Engineer: The target is a bacterial TfoX N-terminal domain-containing protein, or one domain of it: MSNNYLDQFNIIAERFSFERHGVVKGKMMSSPGLKYNNKIFAFYHKETMGFRLGPDFKPGSFGLMNAKPLSPFKTKPPLKGWYVVDHNESNLWEDLTELAMEFTMTLK

The starting design is a 73-residue minibinder: QSFEEEVKILNDQGFETKEELFAFFFYLFLKEVENTGDFEKGMKLAKEIVKHYGVPEEYIKEFEEAAKEVLKQ

Backbone model:
Amino acid sequence: MSNNYLDQFNIIAERFSFERHGVVKGKMMSSPGLKYNNKIFAFYHKETMGFRLGPDFKPGSFGLMNAKPLSPFKTKPPLKGWYVVDHNESNLWEDLTELAMEFTMTLK
Amino acid sequence: QSFEEEVKILNDQGFETKEELFAFFFYLFLKEVENTGDFEKGMKLAKEIVKHYGVPEEYIKEFEEAAKEVLKQ
């Protein structure tokens, strides 16, 4: 298949870093992402994007069907305000990047 | 000095608790292991965070199990 979700992320990242003052490309370890004020708010890994959407974000009200809270441990609570959204909803990645950027701009 | 730089960047994220910070670090280290296939590097990073912050050793065991799982994919 010709679907290249890394390319889709790169288009979003290029657009945001050029158009939005203070937004730069960066990395979360080896995963490419976007930063504002040295805070990562979006990243890409294996056909999935992660977003810092904040503790008040409600996936259902945004129309997300399969967003998952970011959870590295099965036995512990997920990381509040962080969500991962796989490629099946990649049509929402740009809008989620905007929301994550806006949330991060409210942080000190 | 790369480790100290990563710690500073991640501390700048503004997590409210050490538990949230550790969850985020370990998520990143698992992704590093998955991206590179380097189990030993992931284990070293996990142990450094535990030592640096004085976190319960159970996190290292959980990290090790998760890292093995991502490598068996």

Where do they meet?

Analyst: Every structure and outcome here is a computed prediction, untested by experiment. The binder lays helix 2 across the target's strands and loops, with further contacts from helices 1 and 4. The target offers hydrophobic side chains at M28, M29, I40, F43, L70, P72, F73, L79 and W82, and polar ones including S30, H45, K46, T75 and K76. Each variant is compared with the reference, the best design so far.

Engineer: Binder F15, in a loop, rests against target L79 and W82, and Y59 on helix 4 against target F73 and K76. Does F15Y+Y59V enhance binding?

Analyst: No, predicted binding is greatly diminished, and the binder has no reliable placement. Valine probably covers less of F73, and the added hydroxyl may suit its hydrophobic neighbours poorly, but the two effects cannot be separated.

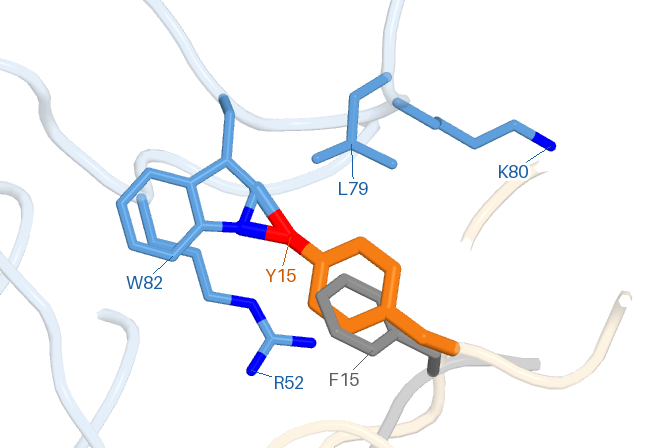
F15Y beside target R52, L79, K80 and W82, with the old side chain gray, the new one orange and target residues blue. Only one of the repeated predictions is pictured each time, with dashes for its possible hydrogen bonds; the description keeps to bonds found in a majority of the models.

Engineer: Binder L28 on helix 2 touches target M28 and M29. Is L28Y likely to hurt the interaction?

Analyst: Yes, it is predicted to hurt. The docking becomes uncertain, so tyrosine's contacts are unknown. Its large ring may not fit where leucine does.

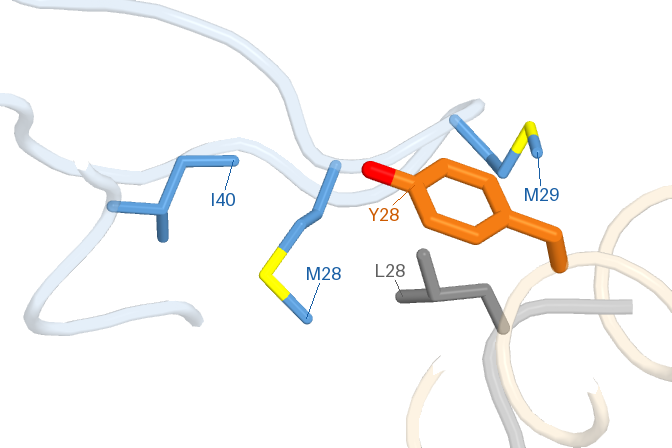
L28Y overlaid on the earlier design's pose, near target M28, M29 and I40.

Engineer: Binder E62 on helix 4 touches target F73, hydrogen-bonds to T75 and forms a salt bridge with K76. Would E62Q make binding worse or better?

Analyst: Far worse in the prediction, with no dependable binding geometry. Glutamine keeps the shape but drops the charge, which suggests that an acid matters beside this lysine-bearing loop.

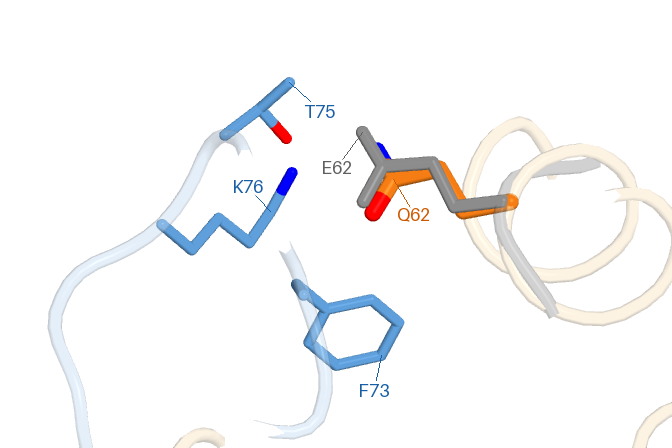
E62Q overlaid on the earlier design's pose, near target F73, T75 and K76.

Engineer: Binder F26 on helix 2 leans on target F73, and binder Y59 on F73 and K76. Is F26Y+Y59W an improvement or a regression?

Analyst: A large predicted regression, leaving the complex poorly defined. Enlarging two rings around F73 may crowd it, though neither change can be blamed individually.

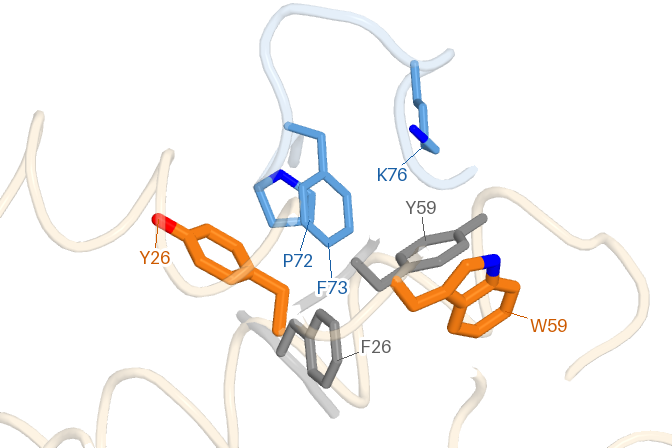
F26Y+Y59W overlaid on the earlier design's pose, near target P72, F73 and K76.

Engineer: Binder E6 on helix 1 lies against target M29. I need a binder at least as good as the reference. Does E6I clear that bar?

Analyst: Yes, and it is predicted to surpass it by far. Isoleucine also touches M29, and a hydrocarbon is probably a better partner for methionine than a charged group. Binder Q13 gains a hydrogen bond to the target's N38 backbone and binder F26 reaches P72, while binder E58 loses its salt bridge to K76. This variant becomes the reference.

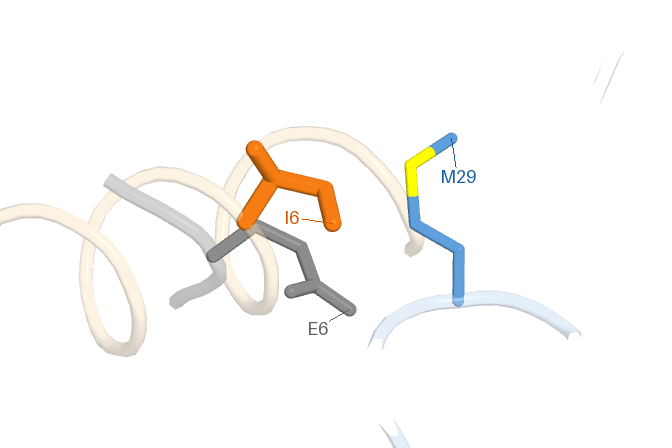
E6I beside target M29.

Engineer: Binder E34 on helix 2 touches target H45 and K46, with a hydrogen bond to the first and a salt bridge to the second. Is binding enhanced by E34L?

Analyst: No, modelled binding is sharply diminished, and no trustworthy pose emerges. Leucine can make neither polar interaction, which likely accounts for the loss.

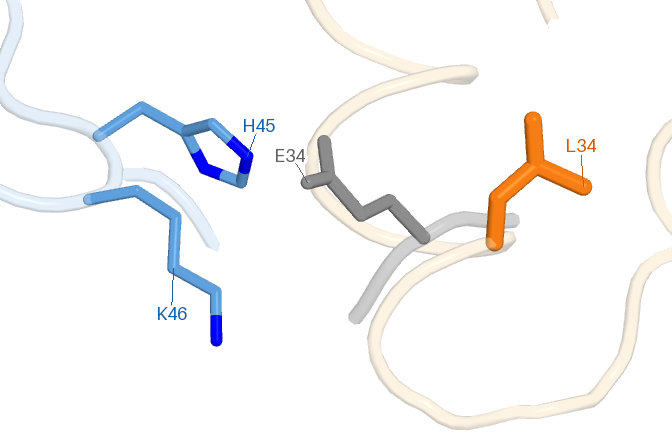
E34L beside target H45 and K46.

Engineer: Binder K31, a turn earlier on that helix, also touches target H45. Should I expect K31A to hurt?

Analyst: No, it is predicted to help, and it is carried forward. Alanine still touches H45. Binder Q13 and F24 now pack against target I40, and binder F25 against M29, although Q13 loses its bond to the N38 backbone. Removing a long, charged side chain may let the helix settle more snugly.

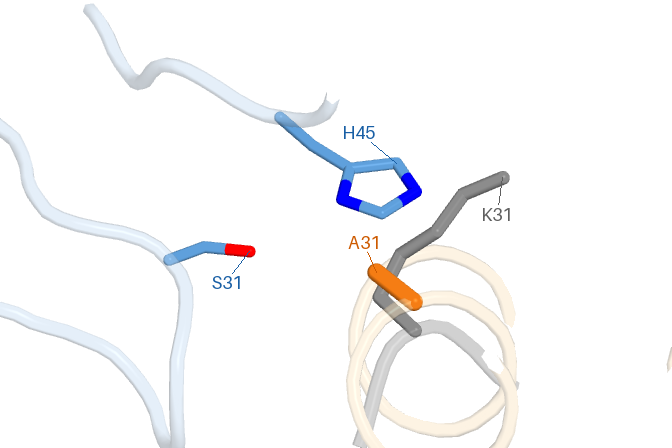
K31A beside target S31 and H45.

Engineer: Binder Y27, midway along helix 2, contacts target F43, L70, P72 and V84. Hypothetically, would Y27I bind worse or better?

Analyst: Much worse, as modelled. Isoleucine keeps the first three contacts but misses V84, and the return of binder E58's salt bridge to K76 does not compensate. This broad patch seems to need the reach and flat face of a ring.

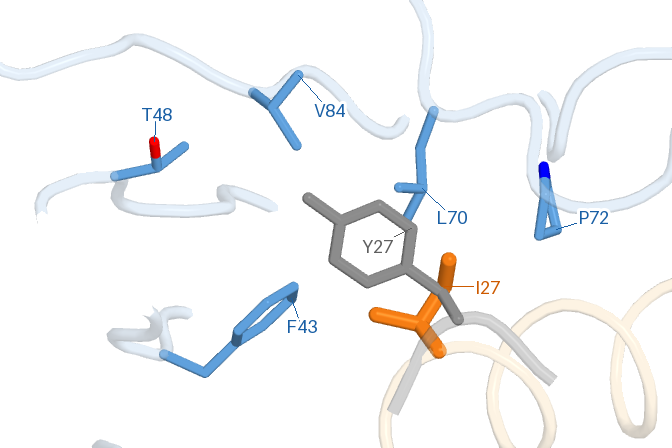
Y27I among target F43, T48, L70, P72 and V84.

Engineer: Binder E34 still bonds with target H45 and K46. Is E34K an improvement or a regression over the reference?

Analyst: A severe regression in predicted binding, with the binder's position unresolved. Lysine puts a positive charge beside K46, probably turning attraction into repulsion.

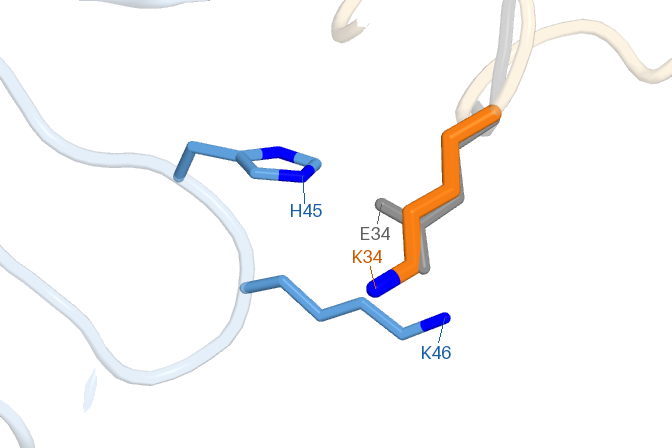
E34K overlaid on the earlier design's pose, near target H45 and K46.

Engineer: In the reference, binder F26 touches target P72 and F73. Is F26A at least as good?

Analyst: Yes, it is predicted to surpass the reference, and so replaces it. Alanine keeps both contacts, and binder F22 now reaches F73. Binder D12 and Q13 gain hydrogen bonds to target K39 and N38, while binder E62 loses its K76 salt bridge and binder N35 its packing against S30. A small residue plausibly leaves the target loop more room.

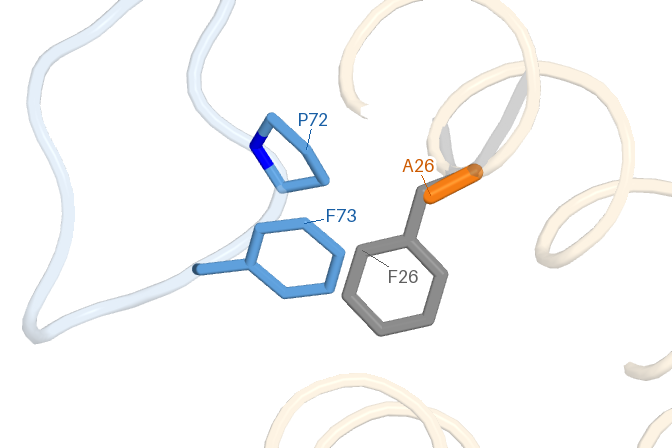
F26A beside target P72 and F73.

Engineer: Binder L28 now sits against target M28 and F43. Does L28N enhance binding?

Analyst: No, computed binding is much diminished, and the binder cannot be placed with confidence. A polar amide probably fares badly on this greasy surface. Together with L28Y, that points to a medium-sized hydrophobic side chain here.

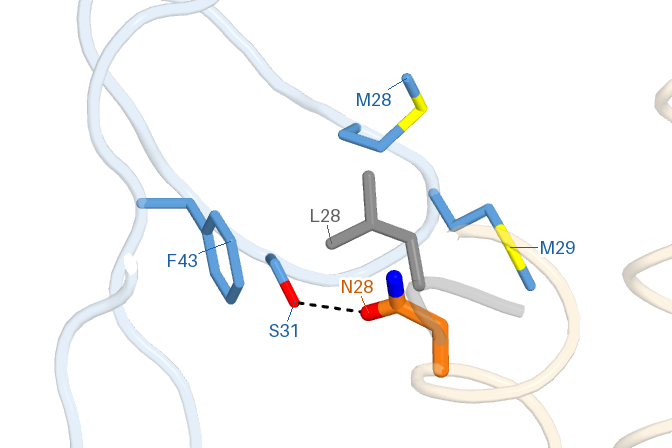
L28N among target M28, M29, S31 and F43.

Engineer: On helix 2, binder F24 contacts target I40, L79 and W82, and binder N35 hydrogen-bonds to target S30. Is F24N+N35Q likely to do harm?

Analyst: Yes, the predicted harm is large. N24 keeps only L79, and Q35 trades S30 for a hydrogen bond and packing with H45. Binder D12 gains a bond to target N38, and binder E62 packs against T75. Losing the ring from a hydrophobic patch is a plausible cause, but no variant isolates it.

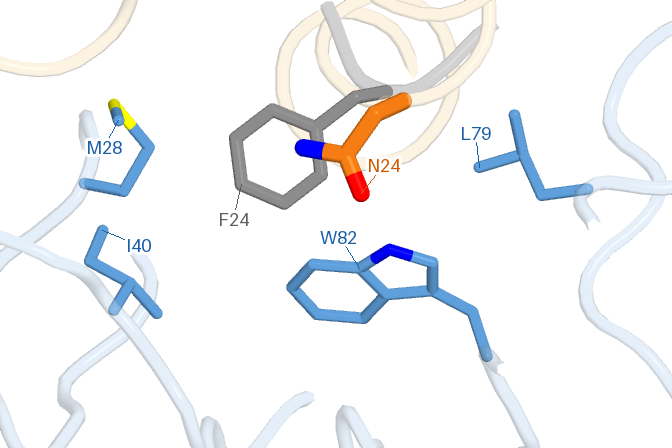
F24N among target M28, I40, L79 and W82.

Engineer: Binder A23 on helix 2 touches target P72, and binder N35 has its bond to S30. Would A23K+N35D make the binder worse or better?

Analyst: Better, by prediction, and both changes enter the reference. K23 lies along target P72, F73 and L79 and hydrogen-bonds to the P77 backbone. D35 keeps the S30 bond, adds one to H45 and forms a salt bridge with K46. Binder A66 reaches F73, while binder E34 gives up its H45 bond. Lysine's reach, aspartate's charge or both could be responsible.

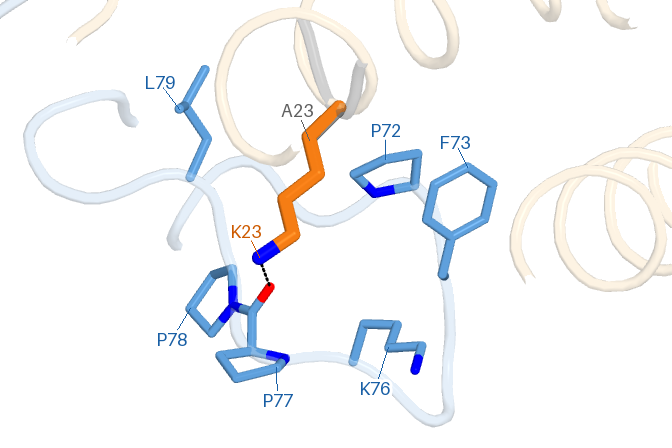
A23K beside target P72, F73, K76, P77, P78 and L79.

Engineer: That leaves binder E34 with a salt bridge to target K46. Is E34Q an improvement or a regression?

Analyst: Neither; it is predicted to perform on par, so E34 stays. Glutamine only grazes H45 and K46, and binder Q13 loses its backbone bond to target R52. Unlike leucine or lysine, glutamine is polar without opposing K46. Binder D35, absent from those earlier variants, may also make this charge dispensable.

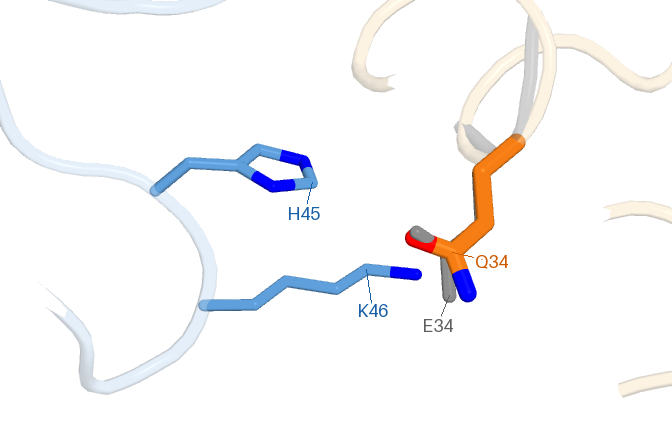
E34Q beside target H45 and K46.

Engineer: Binder E58 on helix 4 forms a salt bridge with target K76. Does E58Q meet the standard of the reference?

Analyst: Yes, it roughly matches it in predicted binding, though it is not kept. Glutamine hydrogen-bonds to K76, so a charge at this position appears unnecessary.

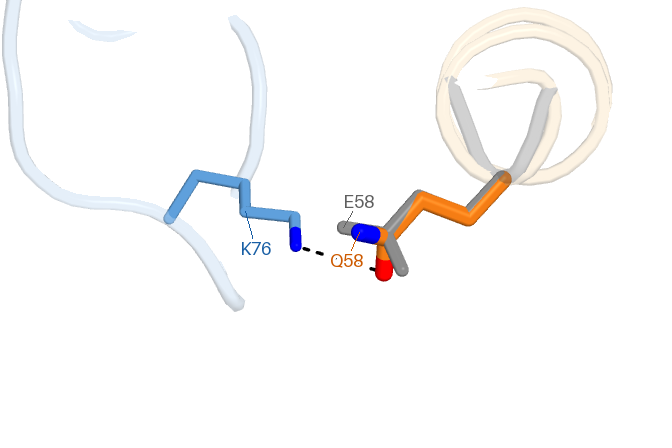
E58Q beside target K76.

Engineer: E58S shortens that same partner of target K76. Is binding enhanced?

Analyst: No, expected binding is essentially unaltered, and the reference stands. Serine hardly reaches K76. Binder Q13 loses its bonds to target N38 and R52, and binder E32 its packing against S30, without evident cost. Position 58 seems to contribute little.

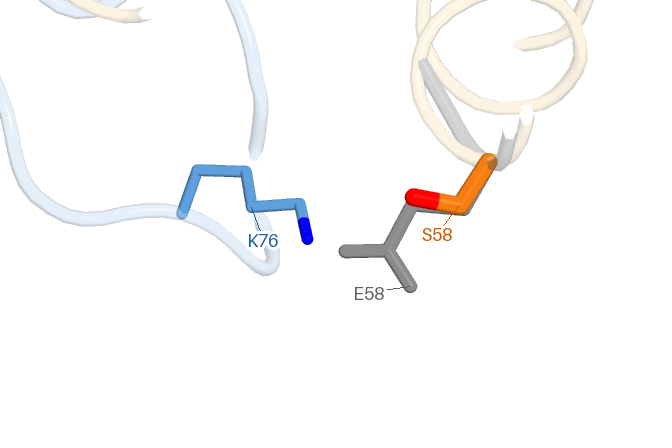
E58S beside target K76.

Engineer: Binder Q1, at the N-terminus, hydrogen-bonds to the target's M29 backbone. Binder E62 touches F73 and K76 and bonds to T75. Is Q1W+E62I likely to hurt?

Analyst: Yes, the modelled interaction weakens. W1 spreads over target K27, M28 and M29, while I62 keeps F73 and K76 but loses the T75 bond. Binder F63 reaches F73, binder E32 swaps packing for hydrogen bonds at S30, and binder Q13 loses its N38 and R52 bonds. Removing the acid at 62 may be the cost, as with E62Q, but tryptophan could contribute.

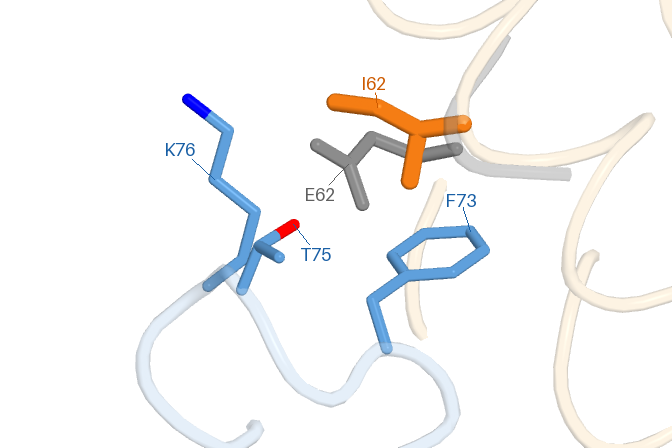
E62I beside target F73, T75 and K76.

Engineer: Binder V55 sits in a loop, with no lasting contact to the target. Would V55F be worse or better?

Analyst: Worse, in the prediction. Phenylalanine makes no consistent contact either. Among shifts elsewhere, binder D35 and E58 lose their salt bridges while E62 gains one. Contacts at position 55 don't explain the result, though the ring might disturb the binder's own packing.

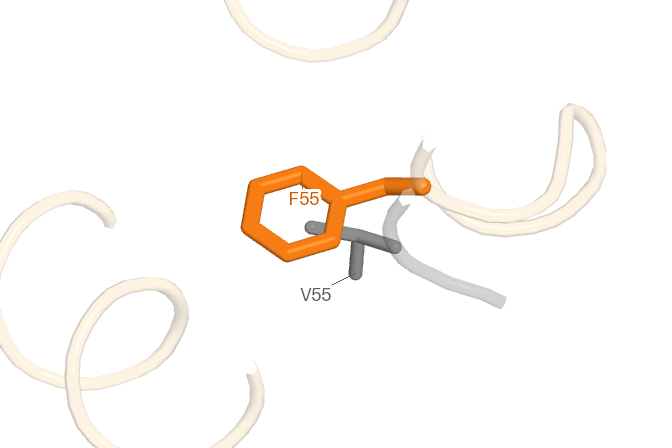
V55F, with no target residue close enough to be drawn.

Engineer: Binder E62 has its contacts with target F73, T75 and K76. Is E62D an improvement or a regression?

Analyst: Neither; computed binding is on par, and E62 remains. Aspartate keeps the packing and the T75 hydrogen bond, and adds a salt bridge to K76. The acidic group seems to matter more than its exact reach.

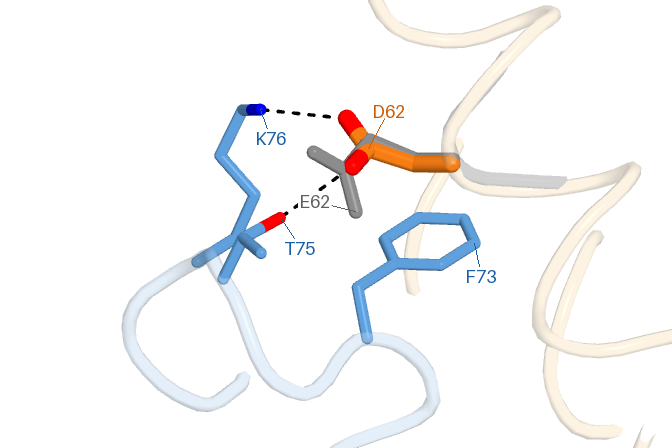
E62D beside target F73, T75 and K76.

Engineer: Which design ranks highest overall?

Analyst: The one carrying E6I+A23K+F26A+K31A+N35D. It has a confidently modelled interface and is predicted to bind far better than the start.

Its sequence is: QSFEEIVKILNDQGFETKEELFKFFAYLFLAEVEDTGDFEKGMKLAKEIVKHYGVPEEYIKEFEEAAKEVLKQ

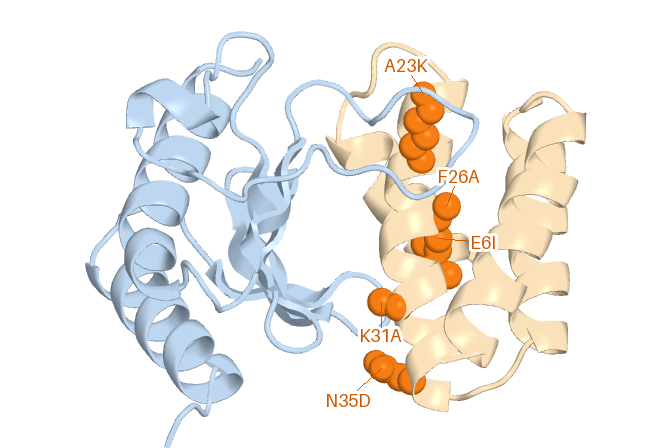
The whole final complex, with the target pale blue, the binder pale orange and side chains that differ from the start as orange spheres.

Engineer: What does this target want from a binder?

Analyst: The predictions favor a hydrophobic face on helix 2: an aromatic ring at binder position 27 for target F43, L70 and V84, leucine at 28 for M28 and F43, and probably phenylalanine at 24 for I40, L79 and W82. They also favor a hydrophobic residue at binder position 6 against target M29, and small ones at 26 and 31, facing target F73 and H45.

Around that face, they favor an acid at binder position 62, near target T75 and K76, and an acidic or neutral polar residue at 34, near target H45 and K46. Lysine at 23 and aspartate at 35 are favored as a pair, while 58 tolerates neutral polar replacements.

They argue against leucine or lysine at 34, tyrosine or asparagine at 28, losing the ring at 27, neutralizing 62 and adding a ring at 55. Binder F15 and Y59 are safest left alone, though that evidence comes only from paired changes.